Edits to a Minibinder Against AF_1993

The starting design is a 116-residue minibinder that lays one strand and one helix against its target, the uncharacterized protein AF_1993 from Archaeoglobus fulgidus, or possibly one domain of it.

Target sequence: NYYYEANYDKELVAYDEGVFNDRVHFTSELLGPGTYRIIAGGTGIVEDIEIIDRSGNVVAKHEDTTNLLYGSSNSFVVRVNYAPPNPGEEYEATIEIYRYVEK

Starting binder sequence: SKVVIVIIIEADSPEEALRLLEEILRFALELARKLGIFLTYRFKIEDGTIEIEIFVEAEDPEVAREFAKKIEQLAREIADQMGVKVEIVIIVGEDPEEALELAERAYELARRLREE

The two are predicted to dock like this:
């Protein structure tokens, strides 16, 4: 993956964090076309990362990663769904989204 | 109408795998722009292996299918020129959730076939 990073600059375009004890989600602003890195973190369980089109439809769902390299020819919204690691347990949740731009 | 293209690139080096990925994406994005296709993609990079899922949304299912065939053609041609191994699976779905499920199943199947 170092070779991808070597050819592109990376800009932080979204960041959020919080402490919760129930299921929650983070939803990004509308992101423009391009290639992004989406990192869901914290001490909670990341259930999925959803990609939502301009009309509000879920067009992709990723349940197998918390560090997703994703792109689109169109604008989209990222929504990350979190759950407590144990029922009622307090946890931290973070979301970082970077856009790759050509040098 | 939804089409999913799953491409698995296996190269001797990360450089070769990334070069093929960049060629495929450049062509796919250019063609999608010309045809008015909504294109999304996801990829994972692990050493010399890259796994790409390309999601194609087009109003005309024939356009989506032809798009996928052209991407497959290009990927195989460049991979052959580079001496890089590729496996490609194309799946047609009618709704977003069904297409996602089919893509995941095809991806797992492609992995099993490569391991065998």

The binder's second strand pairs, backbone to backbone, with target L69, G71 and S73. Its first helix rests against Y3 and Y4 on a target helix. All structures here are predicted by computer, and all outcomes are computed from their interfaces rather than measured. Each variant is built on and compared with the baseline, meaning the best design so far.

1. Binder F38, on the second strand, lies against target loop residues D53 and N74, so what does F38L do? The edit is predicted to be slightly harmful, and the baseline stays. The variant has no reliably predicted pose, so contacts cannot explain the small setback.

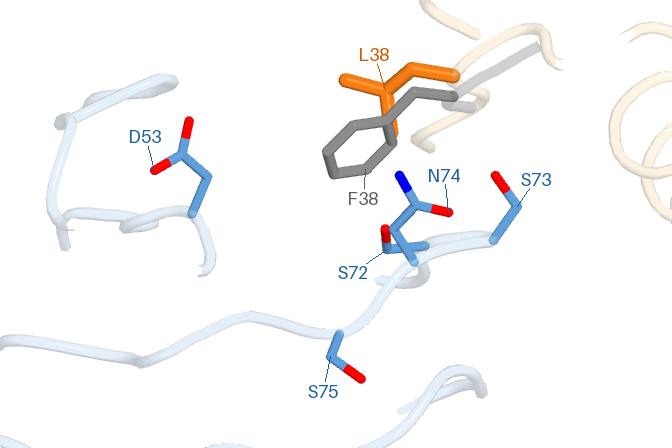
Close-up of F38L near target D53, S73 and N74, with the old side chain gray, the new one orange and target residues blue. The close-ups each come from a single predicted structure, whose polar contacts are dashed; the description keeps to bonds found in a majority of the models.

2. How does L18Y fare, given that binder L18 reaches from the first helix to target Y3 and Y4? It is predicted to be harmful, and leucine is kept. The binder's placement becomes uncertain. One possibility is that a larger, rigid ring crowds the two target tyrosines where leucine fits comfortably.

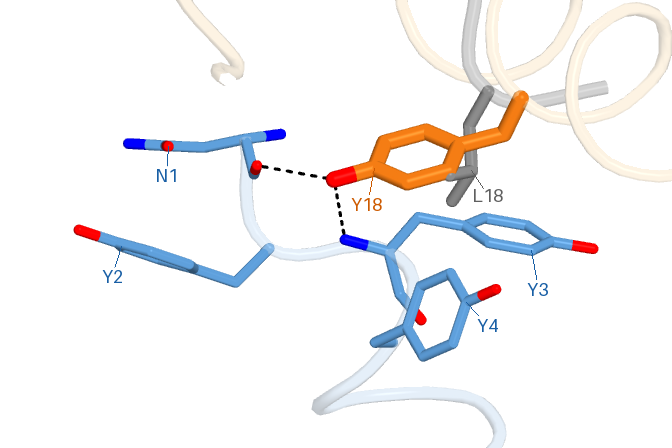
Close-up of L18Y with target N1, Y2, Y3 and Y4.

3. What happens when F38I puts isoleucine in place of the ring that touches target D53 and N74? This edit is predicted to be helpful and joins the baseline. Binder I38 only grazes target S73 and N74, and hydrogen bonds disappear between the binder's L39 backbone and target S72, and between binder T40 and target Y70. The contacts therefore do not explain the gain. Since the equally sized leucine does not help, shape may matter: isoleucine branches at its beta carbon, next to the backbone, which tends to suit strands.

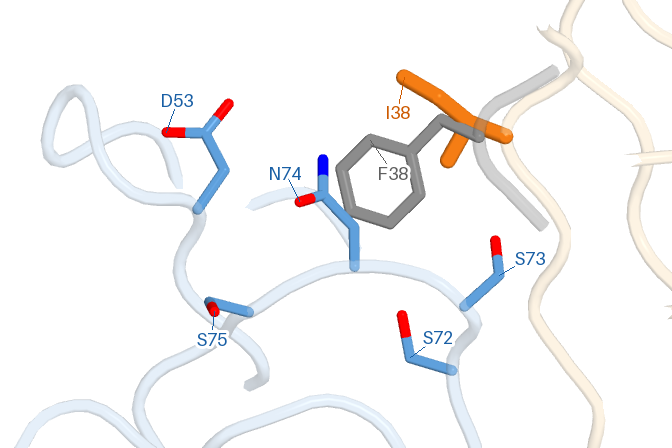
Close-up of F38I with target D53, S73 and N74.

4. Binder T40 rests on target Y70 and S72, while binder I50, on the third strand, has no consistent target contact, so what comes of combining T40K and I50L? The pair is predicted to be very harmful, and neither edit is kept. No dependable pose emerges. Losing two beta-branched residues might unsettle the binder's sheet, but the effects of the two edits cannot be separated.

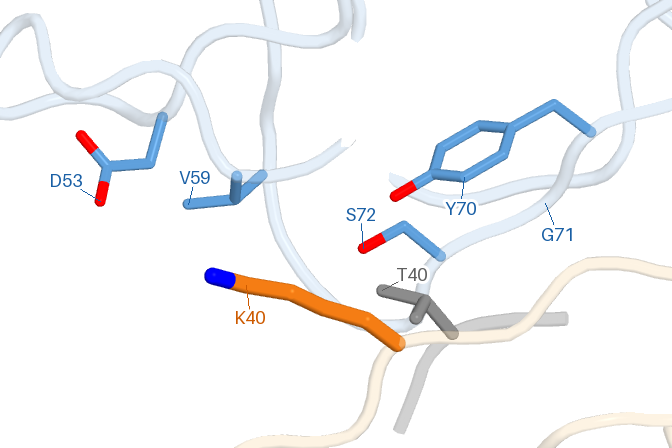
Close-up of T40K with target V59, Y70 and S72.

5. What about L39W with K44N, when binder L39 hydrogen-bonds through its backbone to target S73 and binder K44, on the same strand, forms a salt bridge with target D64? Together they are predicted to be strongly harmful, leaving the baseline as it is. The new contacts are uncertain. Neutral asparagine cannot keep a salt bridge, and tryptophan may be too bulky, so either edit could contribute.

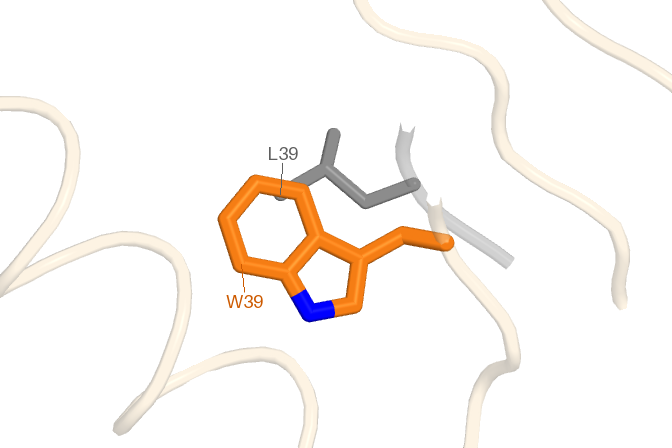
Close-up of L39W, with the old binder laid onto the new pose.

6. Binder I45, farther along the second strand, leans on target Y4, so what is the effect of I45N? The change is predicted to be very harmful and is dropped. The variant cannot be placed on the target with confidence. A polar amide is probably a poor substitute for a hydrophobic side chain beside that ring, and asparagine is also less suited to strands.

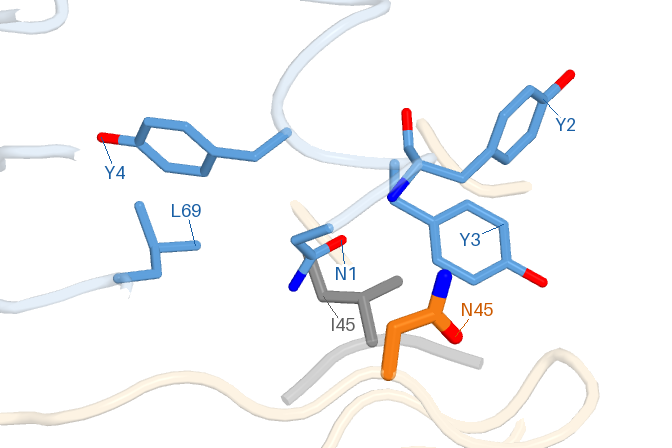
Close-up of I45N with target N1, Y3, Y4 and L69.

7. How does I50Y alone turn out, at a third-strand position with no lasting target contact? It is predicted to be harmful, so isoleucine stays. Binder Y50 makes no consistent contact either, but the pose shifts. Binder E15 now touches target Y2, while binder R19 touches target Y3 and binder E22 hydrogen-bonds to it. Meanwhile, binder P14, L18 and L29 lose target Y3, Y4 and S73, respectively. The larger side chain may act indirectly, nudging the first helix into a less favorable position.

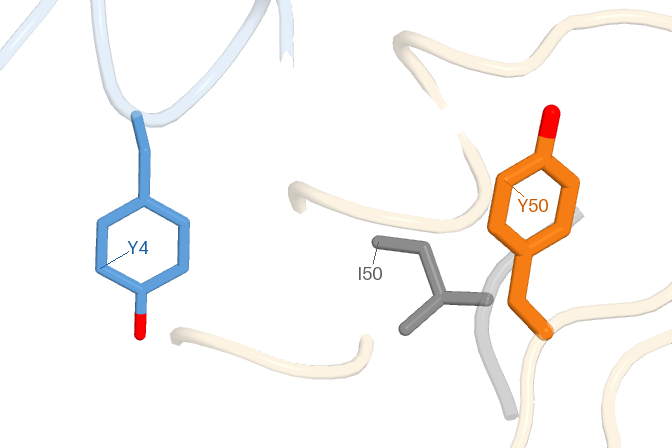
Close-up of I50Y with target Y4.

8. With the backbone of binder L39 bonded to target S73, and binder T40 against target Y70 and S72, what do L39I and T40R do together? They are predicted to be helpful, and both enter the baseline. Binder I39 retains the backbone bonds, R40 lies against target V59 and Y70, and binder I38 settles onto target N74. Arginine's long side chain may cover more of the target's sheet, while isoleucine may steady the strand. Neither edit can be credited alone.

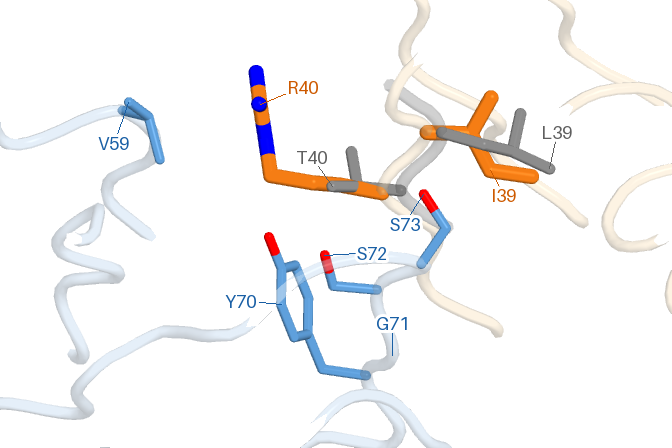
Close-up of T40R and L39I with target V59, Y70, S72 and S73.

9. What follows from R40T plus I45Y, now that binder R40 touches target V59 and Y70 and binder I45 only brushes target N1, Y3 and L69? This combination is predicted to be severely harmful and is set aside. There is no trustworthy pose to inspect. Earlier baselines tolerate threonine at position 40, which casts suspicion on the bulky tyrosine, although this variant does not isolate it.

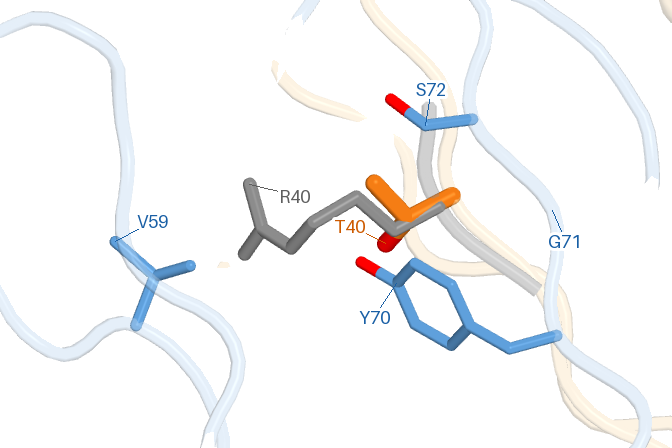
Close-up of R40T with target V59, Y70, G71 and S72.

10. Binder L21 touches target Y3 from the first helix, so how does L21I compare? The swap is predicted to be harmful, and the baseline keeps leucine. Binder I21 has no stable target contact, and binder F43 loses target T35. New contacts, from binder E15 to target Y3 and from binder E22 to target Y3 and Y8, apparently do not compensate. Beta branching is generally less welcome in a helix than in a strand, and here it may also hold the side chain short of the target ring.

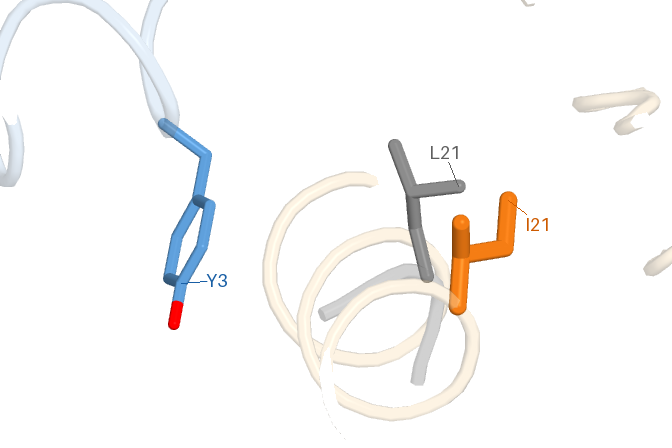
Close-up of L21I with target Y3.

11. What does F43M do on the second strand, where binder F43 touches target Y4, T35 and L69 and pairs with the L69 backbone? Methionine is predicted to be helpful and is carried forward. It keeps only the packing and backbone bond with target L69, but binder E15, L18 and I45 gain contacts with target Y3, N7 and N1, respectively. A slimmer, flexible side chain may let the surrounding surfaces fit together better.

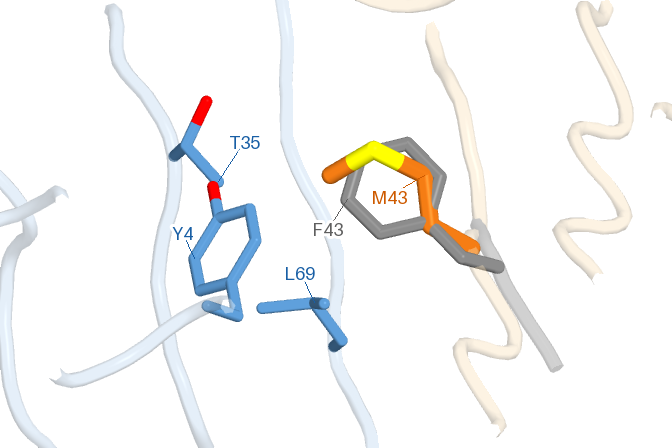
Close-up of F43M with target Y4, T35 and L69.

12. Binder I39 meets target S73 through backbone hydrogen bonds, so what results from I39W alone? It is predicted to be very harmful, and isoleucine remains. No pose is predicted with confidence. Leucine and isoleucine both fit here while both tryptophan variants fare badly, suggesting that the large ring disrupts the packing that holds this backbone in place.

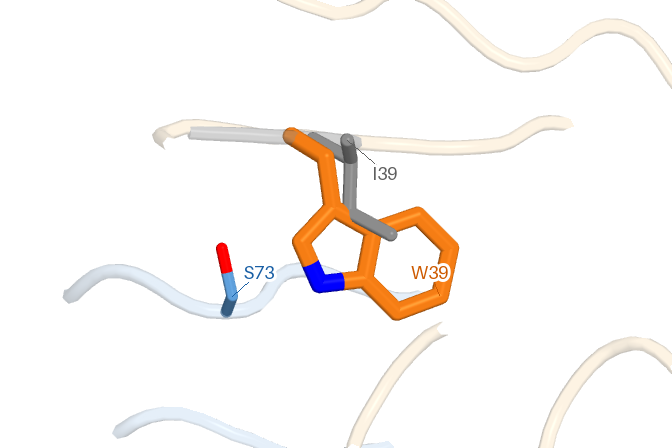
Close-up of I39W with target S73.

13. Midway along the second strand, binder Y41 hydrogen-bonds to target T35, touches target T35, G71 and S72, and pairs with the G71 backbone, so how does Y41T do? The edit is predicted to be strongly harmful and is not kept. The resulting pose is uncertain. Threonine suits strands, but is probably too short to cover target G71, which has no side chain, or to reach target T35.

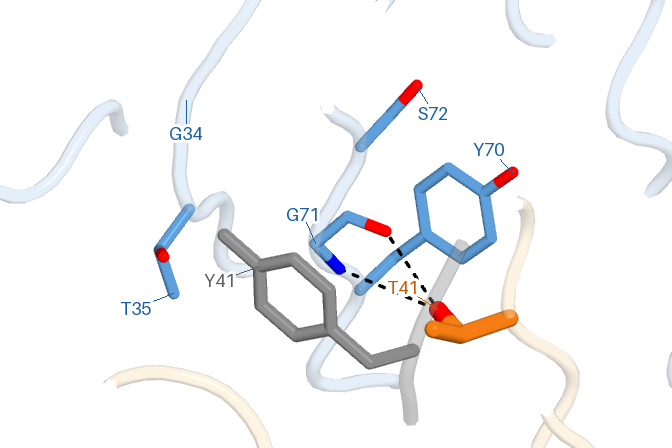
Close-up of Y41T with target G34, T35, G71 and S72.

14. What is the effect of R42N, given that binder R42, on the same strand, forms a salt bridge with target D64, hydrogen-bonds to target H62 and lies against target H62 and L68? Asparagine is predicted to be harmful, so the baseline stands. It touches only target H62. Binder L21 gains target Y4 and binder I45 gains target Y3, while binder E15 loses target Y3 and binder L18 loses target N7. The loss of arginine's charge and reach is the likely cause.

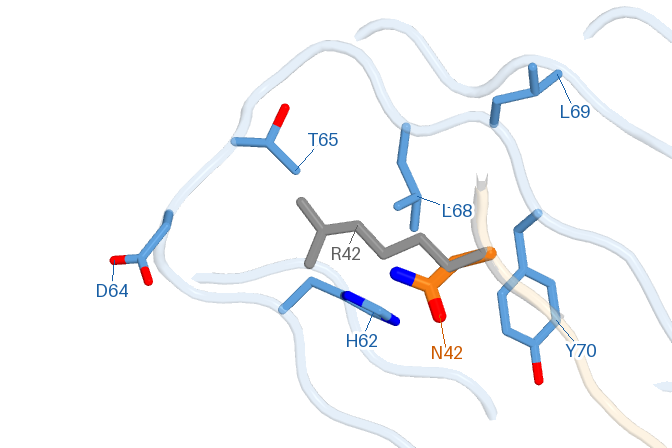
Close-up of R42N with target H62, D64 and L68.

The best design overall is variant 11, which carries F38I, L39I, T40R and F43M. It is predicted to be far better than the start, and its interface is modelled with confidence.

Final binder sequence: SKVVIVIIIEADSPEEALRLLEEILRFALELARKLGIIIRYRMKIEDGTIEIEIFVEAEDPEVAREFAKKIEQLAREIADQMGVKVEIVIIVGEDPEEALELAERAYELARRLREE

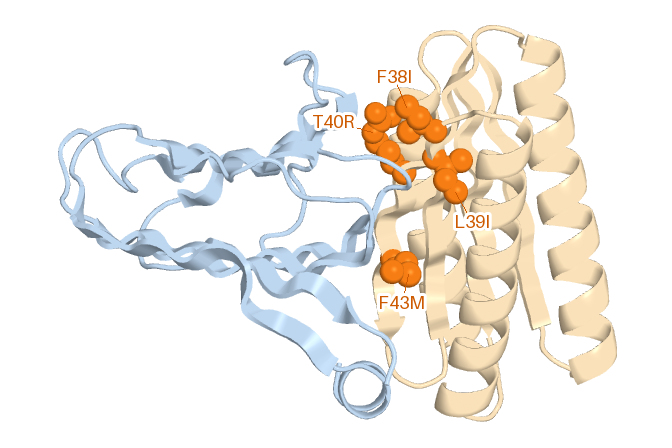
The whole final complex, with the target pale blue, the binder pale orange and the side chains that differ from the start as orange spheres.

Against this target, the predictions favor a binder strand that pairs with target L69, G71 and S73. Along that strand, they favor isoleucine at 38, the combination of isoleucine at 39 and arginine at 40, and a tyrosine at 41 that reaches target T35. They also favor a long, positive side chain at 42 for target H62 and D64, flexible methionine at 43 against target L69, and hydrophobic isoleucine at 45. On the first helix, leucines at 18 and 21 suit the patch around target Y3 and Y4.

The predictions disfavor tryptophan at binder position 39, tyrosine at 18 or 50, isoleucine at 21, and short polar side chains at 41, 42 or 45. T40K, I50L, K44N and I45Y appear only in unfavorable pairs, so their individual effects remain unknown.